# Mutating a minibinder against a double zinc ribbon protein

The starting design is an 85-residue minibinder with three helices, set against a double zinc ribbon protein from Eubacteriales.

Target sequence: MNNIKNAINKSKEKVENIREINKLNKIINKAQNDKLKIFINAGMYIYEKVRKDEIVEKDLVELFKNIPEIDKTIYESTMEVSNIESKKEKICECGNVLDVDSNFCCKCGKKIEENKDTIKCEFCLSDIDYDSNFCGCCGKKIIKNV

Starting design: MSRAAQNLAVMKVQLRQVKRLARQADAELGLDVDALDTPEAYRAVARELFRRFNDGDFDSLSAAQQLEIAQTIMWARVQAGYDDQ

This is the structural model for those sequences.
Amino acid sequence: MNNIKNAINKSKEKVENIREINKLNKIINKAQNDKLKIFINAGMYIYEKVRKDEIVEKDLVELFKNIPEIDKTIYESTMEVSNIESKKEKICECGNVLDVDSNFCCKCGKKIEENKDTIKCEFCLSDIDYDSNFCGCCGKKIIKNV
Amino acid sequence: MSRAAQNLAVMKVQLRQVKRLARQADAELGLDVDALDTPEAYRAVARELFRRFNDGDFDSLSAAQQLEIAQTIMWARVQAGYDDQ
């Protein structure tokens, strides 16, 4: 029965090797995720400071130059998801569901307001309210000169 | 729709997605998305999400899903006006 004993011992060695490889892979994957979280935290921290003009170093500003356009894409697509999910009904401040073409609420009589005047964000080029301190799309600090 | 209402609608879509991701990660949020109306509420949400993110509550999610949470944290901080340390 030496051939059976040898086959069993080889099988045990393979199982032990597979178990050790799986253990090592779990350690590797955990370490990679820990590193990923550090990169994500660094990106959030540094980019927030770039948006607020607290970091102005040229290479860092250039590194993030494409994010405002990406933020605009995410914002606009997310807004479309919102429109689909809400079935696009208008709701007055009083809670009444409005007809799509209404200029006045039939319940409370309030005029349906148009949008405020807007300016262009210098960072992502989206329209923002003229009195905004920050762009709601990309987070750029809006500097208002007198 | 005003830009303020649009910003709020976008934020709420992202917060509902983050709630789904938190459930997937066995780290469910008790957040009532529809009750969030003030800068202070968004500051509190951003702070809580940032704490959970760093505590490892979302470590089981994919890299793309963790970036969705990070994006939501950054947008919530914009709604709060960046006043948080």
């Amino acid at each position: 029965m030496n051939n059976i004993k040898n086959a069993i011992n080889k099988s045990k060695e393979k199982v032990e090797n597979i178990r050790e490889i799986n253990k090592l892979n779990k350690i590797i994957n955990k370490a990679q995720n820990d590193k990923l979280k550090i990169f994500i935290n660094a990106g959030m921290y540094i980019y927030e400071k770039v948006r607020k003009d607290e970091i102005v170093e040229k290479d860092l500003v250039e590194l993030f130059k494409n994010i405002p356009e990406i933020d605009k894409t995410i914002y606009e697509s997310t807004m479309e998801v919102s429109n689909i999910e809400s079935k696009k009904e208008k709701i007055c401040e009083c809670g009444n569901v409005l007809d799509v073409d209404s200029n006045f609420c039939c319940k409370c009589g309030k005029k349906i307001e148009e949008n405020k005047d807007t300016i262009k964000c210098e960072f992502c080029l989206s329209d923002i309210d003229y009195d905004s301190n920050f762009c709601g799309c990309c987070g750029k600090k809006i500097i208002k000169n007198v | 729709m005003s830009r303020a209402a649009q910003n709020l609608a976008v934020m709420k879509v992202q917060l509902r997605q983050v709630k789904r991701l938190a459930r997937q990660a066995d780290a469910e949020l008790g957040l009532d998305v529809d009750a969030l109306d003030t800068p202070e509420a968004y500051r509190a949400v951003a702070r809580e999400l940032f704490r959970r993110f760093n505590d490892g509550d979302f470590d089981s999610l994919s890299a793309a899903q963790q970036l969705e949470i990070a994006q939501t944290i950054m947008w919530a901080r914009v709604q709060a006006g960046y006043d948080d340390q």

The binder's first helix lies along the target's Tyr75, Thr78 and Met79, while its second and third helices meet the target's Ile40 and Met44. Near the binder's two ends, Arg3 and Tyr82 reach the target's cysteine-rich region. All structures and binding effects here are computed, so they are plausible estimates rather than measurements.

## Tyrosine in place of Arg16

This variant is predicted to bind far worse than the starting design. The binder's Arg16 only grazes the target's Glu85, and with tyrosine the complex has no reliable placement. Losing a positive charge near that acid may matter, but so light a contact explains little.

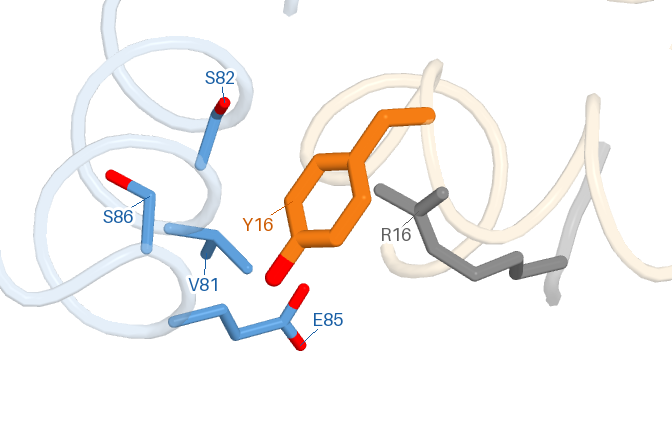
Tyrosine in place of Arg16, overlaid on the earlier pose near the target's Glu85, with the old side chain gray, the new one orange and target residues blue. Throughout, dashed lines are the polar contacts of just the one model drawn; the description keeps to bonds found in a majority of the models.

## Arginine in place of Gln6

Computed binding drops sharply. Arginine rests against the target's Met79 as glutamine does, but the binder's Asn7 loses its backbone hydrogen bond to the target's Tyr75, and Ala9 leaves Met79. The longer, charged side chain may unsettle the first helix.

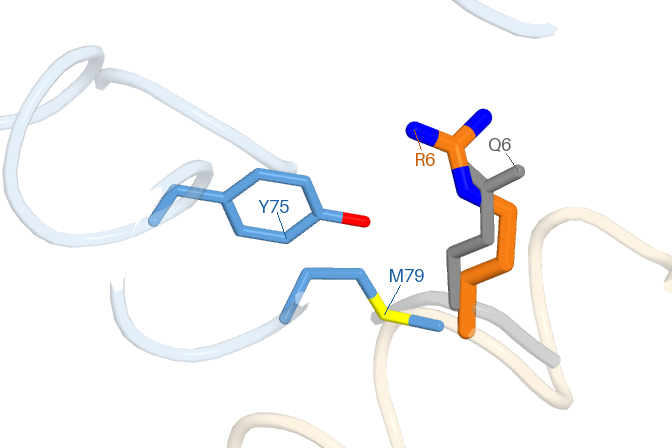
Arginine in place of Gln6, with the target's Tyr75 and Met79.

## Tryptophan in place of Arg3

The mutation is predicted to impair binding severely. The binder's Arg3 lies along the target's Asp127, Ile128 and Asp129 and hydrogen-bonds to the Asp127 backbone. Tryptophan yields no dependable pose, perhaps because this acidic stretch suits a flexible, positive side chain.

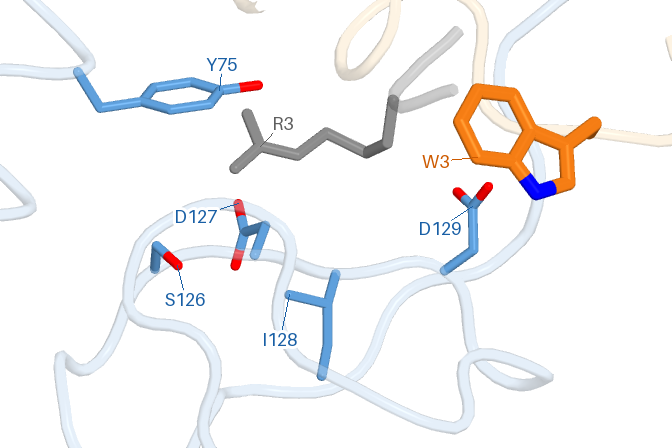
Tryptophan in place of Arg3, overlaid on the earlier pose beside the target's Asp127, Ile128 and Asp129.

## Glycine in place of Arg77

This variant is predicted to bind much worse. Arg77, on the binder's third helix, forms a salt bridge with the target's Glu48. Glycine cannot make that bridge and also tends to loosen helices, and the binder's position becomes uncertain.

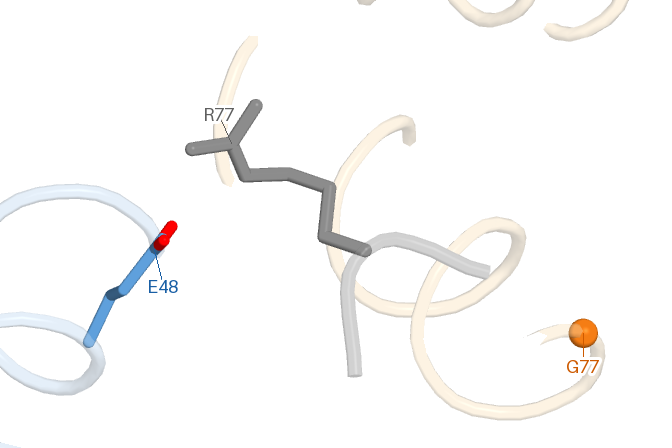
Glycine in place of Arg77, overlaid on the earlier pose by the target's Glu48.

## Tryptophan in place of Val10

Computed binding falls steeply. The binder's Val10 nestles among the target's Tyr75, Thr78 and Met79. No trustworthy pose emerges with tryptophan, whose double ring is probably too large for the space.

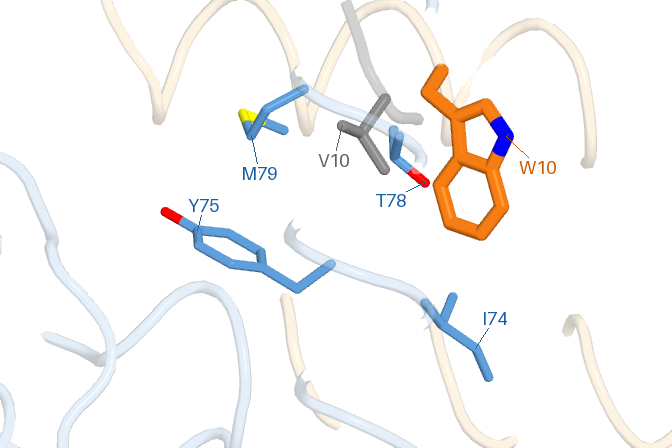
Tryptophan in place of Val10, with the target's Tyr75, Thr78 and Met79.

## Tyrosine in place of Val13

The variant is predicted to bind far worse. One turn along from Val10, the binder's Val13 touches the target's Thr78 and Ser82. Tyrosine leaves the placement unresolved, suggesting that the helices sit too close here for an aromatic ring.

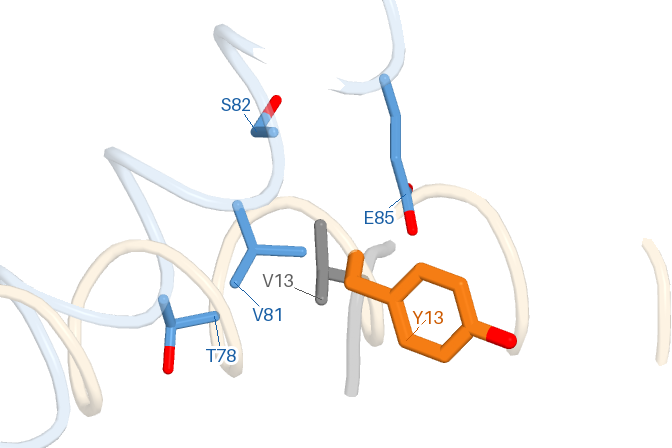
Tyrosine in place of Val13, overlaid on the earlier pose near the target's Thr78 and Ser82.

## Alanine in place of Arg77

Alanine is predicted to impair binding greatly, and gives no reliable pose. Unlike glycine, it favors helices, so the missing salt bridge to the target's Glu48 is the likelier cause of both results.

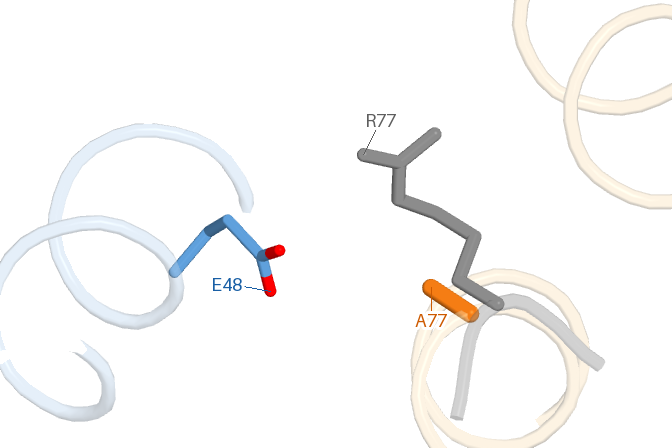
Alanine in place of Arg77, with the target's Glu48.

## Phenylalanine in place of Trp75

This variant is predicted to bind better. The binder's Trp75 touches the target's Ile74 and Tyr75 and hydrogen-bonds to the backbone of its Cys137. Phenylalanine keeps only the Tyr75 contact, but the binder's Gln71 now reaches Ile74, and its Met74 gains the target's Tyr47 and Arg51.

The smaller ring may let the third helix settle more closely, outweighing the lost hydrogen bond. This becomes the best design so far, and Phe75 is carried forward.

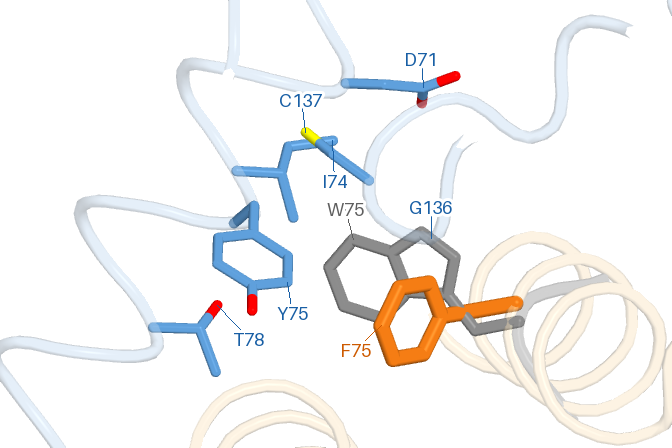
Phenylalanine in place of Trp75, with the target's Ile74, Tyr75 and Cys137.

## Tryptophan in place of Met74

Computed binding goes down sharply against the Phe75 design. There, the binder's Met74 fits against the target's Met44, Tyr47 and Arg51, with a backbone hydrogen bond to Arg51. Tryptophan produces no credible pose; its rigid ring probably cannot follow this surface as methionine does.

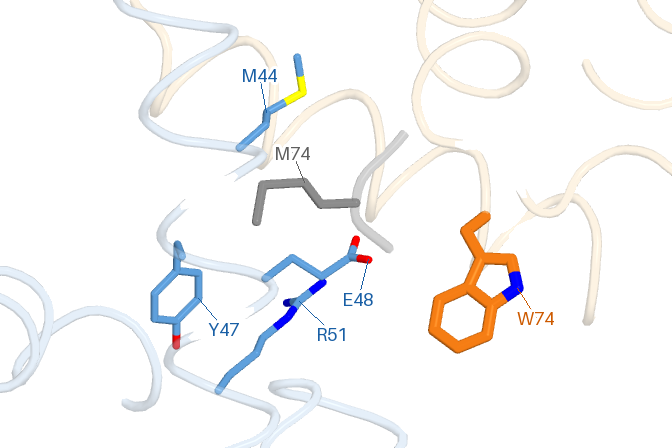
Tryptophan in place of Met74, overlaid on the earlier pose among the target's Met44, Tyr47 and Arg51.

## Alanine in place of Arg77, alongside Phe75

On this background, alanine is predicted to bind worse than the best design so far. It gives up the salt bridge to the target's Glu48 and merely brushes the target's Arg51, from which the binder's Tyr82 also withdraws. The penalty is milder than before, but still points to the value of the charge pair.

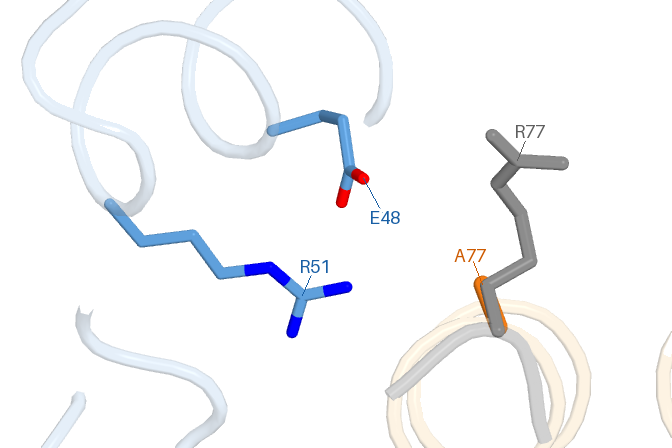
Alanine in place of Arg77, with the target's Glu48 and Arg51.

## Alanine in place of Met74

The mutation is predicted to impair binding heavily. Alanine keeps none of methionine's hold on the target's Met44, Tyr47 and Arg51, and the binder's Tyr82 loses Arg51 too. Together with the tryptophan result, this suggests the position needs both reach and flexibility.

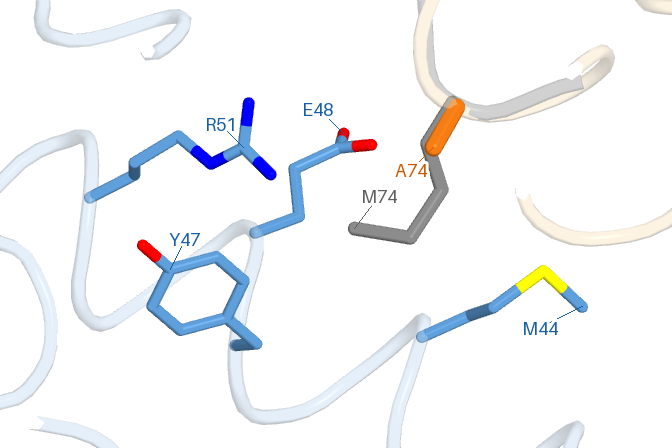
Alanine in place of Met74, with the target's Met44, Tyr47 and Arg51.

## Tyrosine in place of Arg77

Computed binding falls a long way, and the pose is uncertain. Tyrosine is large but neutral, so bulk apparently cannot replace arginine's salt bridge to the target's Glu48.

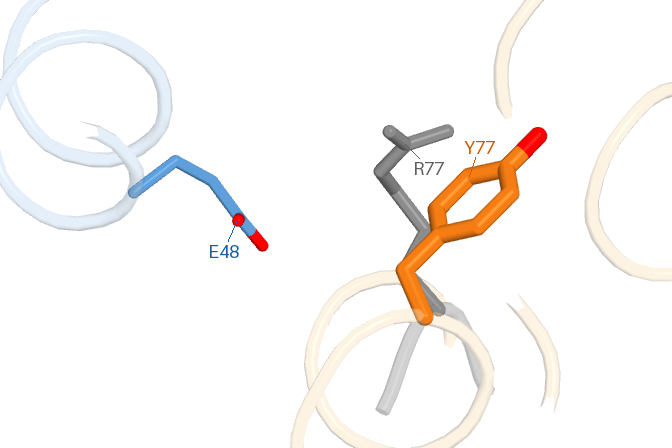
Tyrosine in place of Arg77, with the target's Glu48.

## Isoleucine in place of Ala4

This variant is predicted to bind much worse. The binder's Ala4 has no consistent contact with the target, and isoleucine only skims the target's Asp129. Elsewhere, the binder's Ala63 gains the target's Leu36, but its Met1 and Ala9 lose Met79 and its Met74 loses Arg51. These scattered changes suggest a shifted binder, though the local contact does not explain why.

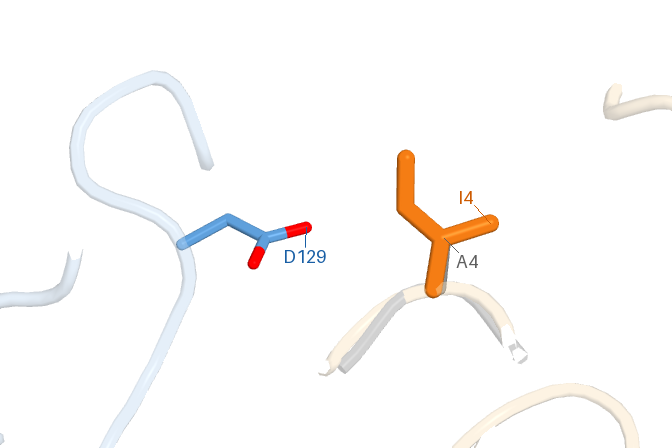
Isoleucine in place of Ala4, with the target's Asp129.

## Proline in place of Gln79

Proline is predicted to impair binding severely. It trades the hydrogen bond from the binder's Gln79 to the target's Gly136 backbone for contact with the target's Phe134. The binder's Met74 gains Glu48 but loses Arg51, Asn7 loses its backbone bond to Tyr75, and Ala9 leaves Met79. Proline lacks the backbone NH that a helix uses, so it may distort the third helix.

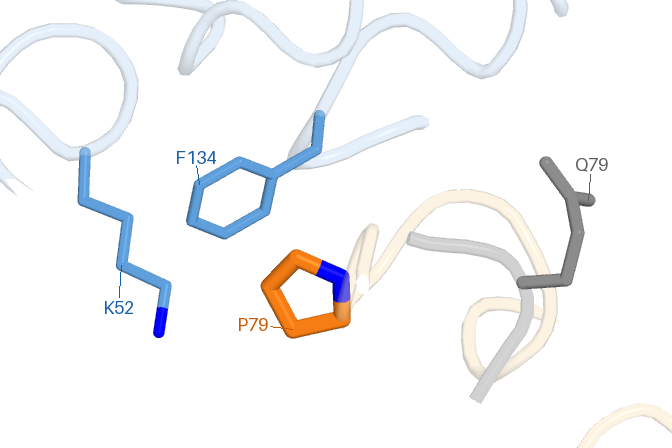
Proline in place of Gln79, with the old binder overlaid on the new pose beside the target's Lys52 and Phe134.

## Histidine in place of Phe50

Computed binding goes up. Phe50, on the binder's second helix, leans on the target's Met44; histidine keeps that contact and adds a hydrogen bond to the target's Asn41. A polar ring seems well matched to this boundary between greasy and polar surface.

The gain comes even though the binder's Phe53 leaves Met44 and its Met74 loses both the Tyr47 contact and the backbone bond to Arg51. His50 joins Phe75 in the best design so far.

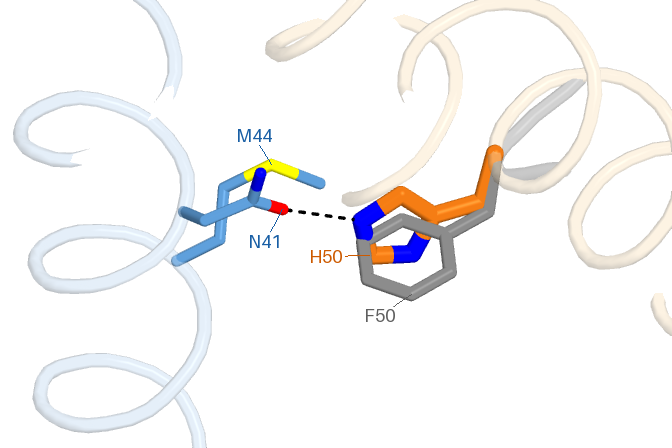
Histidine in place of Phe50, with the target's Asn41 and Met44.

## Tyrosine in place of Arg3

This variant is predicted to bind worse than the His50 and Phe75 design. Tyrosine touches the target's Ile128 and Asp129 and hydrogen-bonds to its Gly136 backbone, but gives up arginine's contact and hydrogen bond with Asp127. The binder's Tyr82 also stops resting on the target's Gly139. As with tryptophan, a neutral ring appears a poor substitute beside these acids.

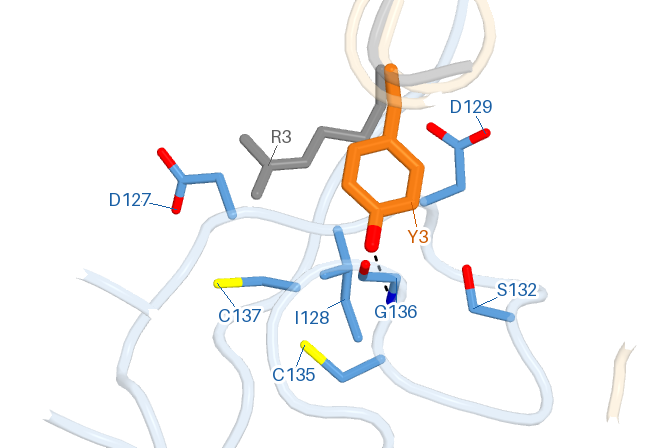
Tyrosine in place of Arg3, with the target's Asp127, Ile128, Asp129 and Gly136.

## What this target wants from a binder

The best design overall carries phenylalanine in place of Trp75 and histidine in place of Phe50. It is predicted to bind far better than the start, with a confidently modelled interface.

Final design: MSRAAQNLAVMKVQLRQVKRLARQADAELGLDVDALDTPEAYRAVARELHRRFNDGDFDSLSAAQQLEIAQTIMFARVQAGYDDQ

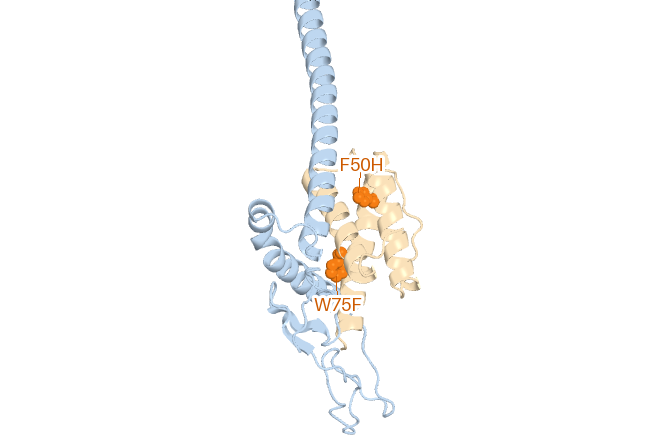
The final complex, with the target pale blue, the binder pale orange and the changed side chains as orange spheres.

The predictions favor compact nonpolar side chains at binder positions 10 and 13, against the target helix bearing Tyr75, Thr78 and Met79, and phenylalanine over tryptophan at binder position 75. Around the target's Met44, they favor a flexible methionine at binder position 74 and a hydrogen-bonding histidine at 50 that also reaches the target's Asn41.

Near the target's acids, arginine is preferred: at binder position 77 for Glu48, at 3 for Asp127 and Asp129, and, less clearly explained, at 16 near Glu85. The binder's Asn7, Asn54, Asp59 and Tyr82 also make polar contacts throughout the start-to-finish comparison, though no mutation tests them.

The predictions argue against replacing those arginines with neutral residues, putting large rings at binder positions 10, 13 or 74, and trimming Met74 to alanine. They also favor keeping Ala4 over isoleucine, Gln6 over arginine, and a hydrogen-bonding Gln79 over proline in the third helix.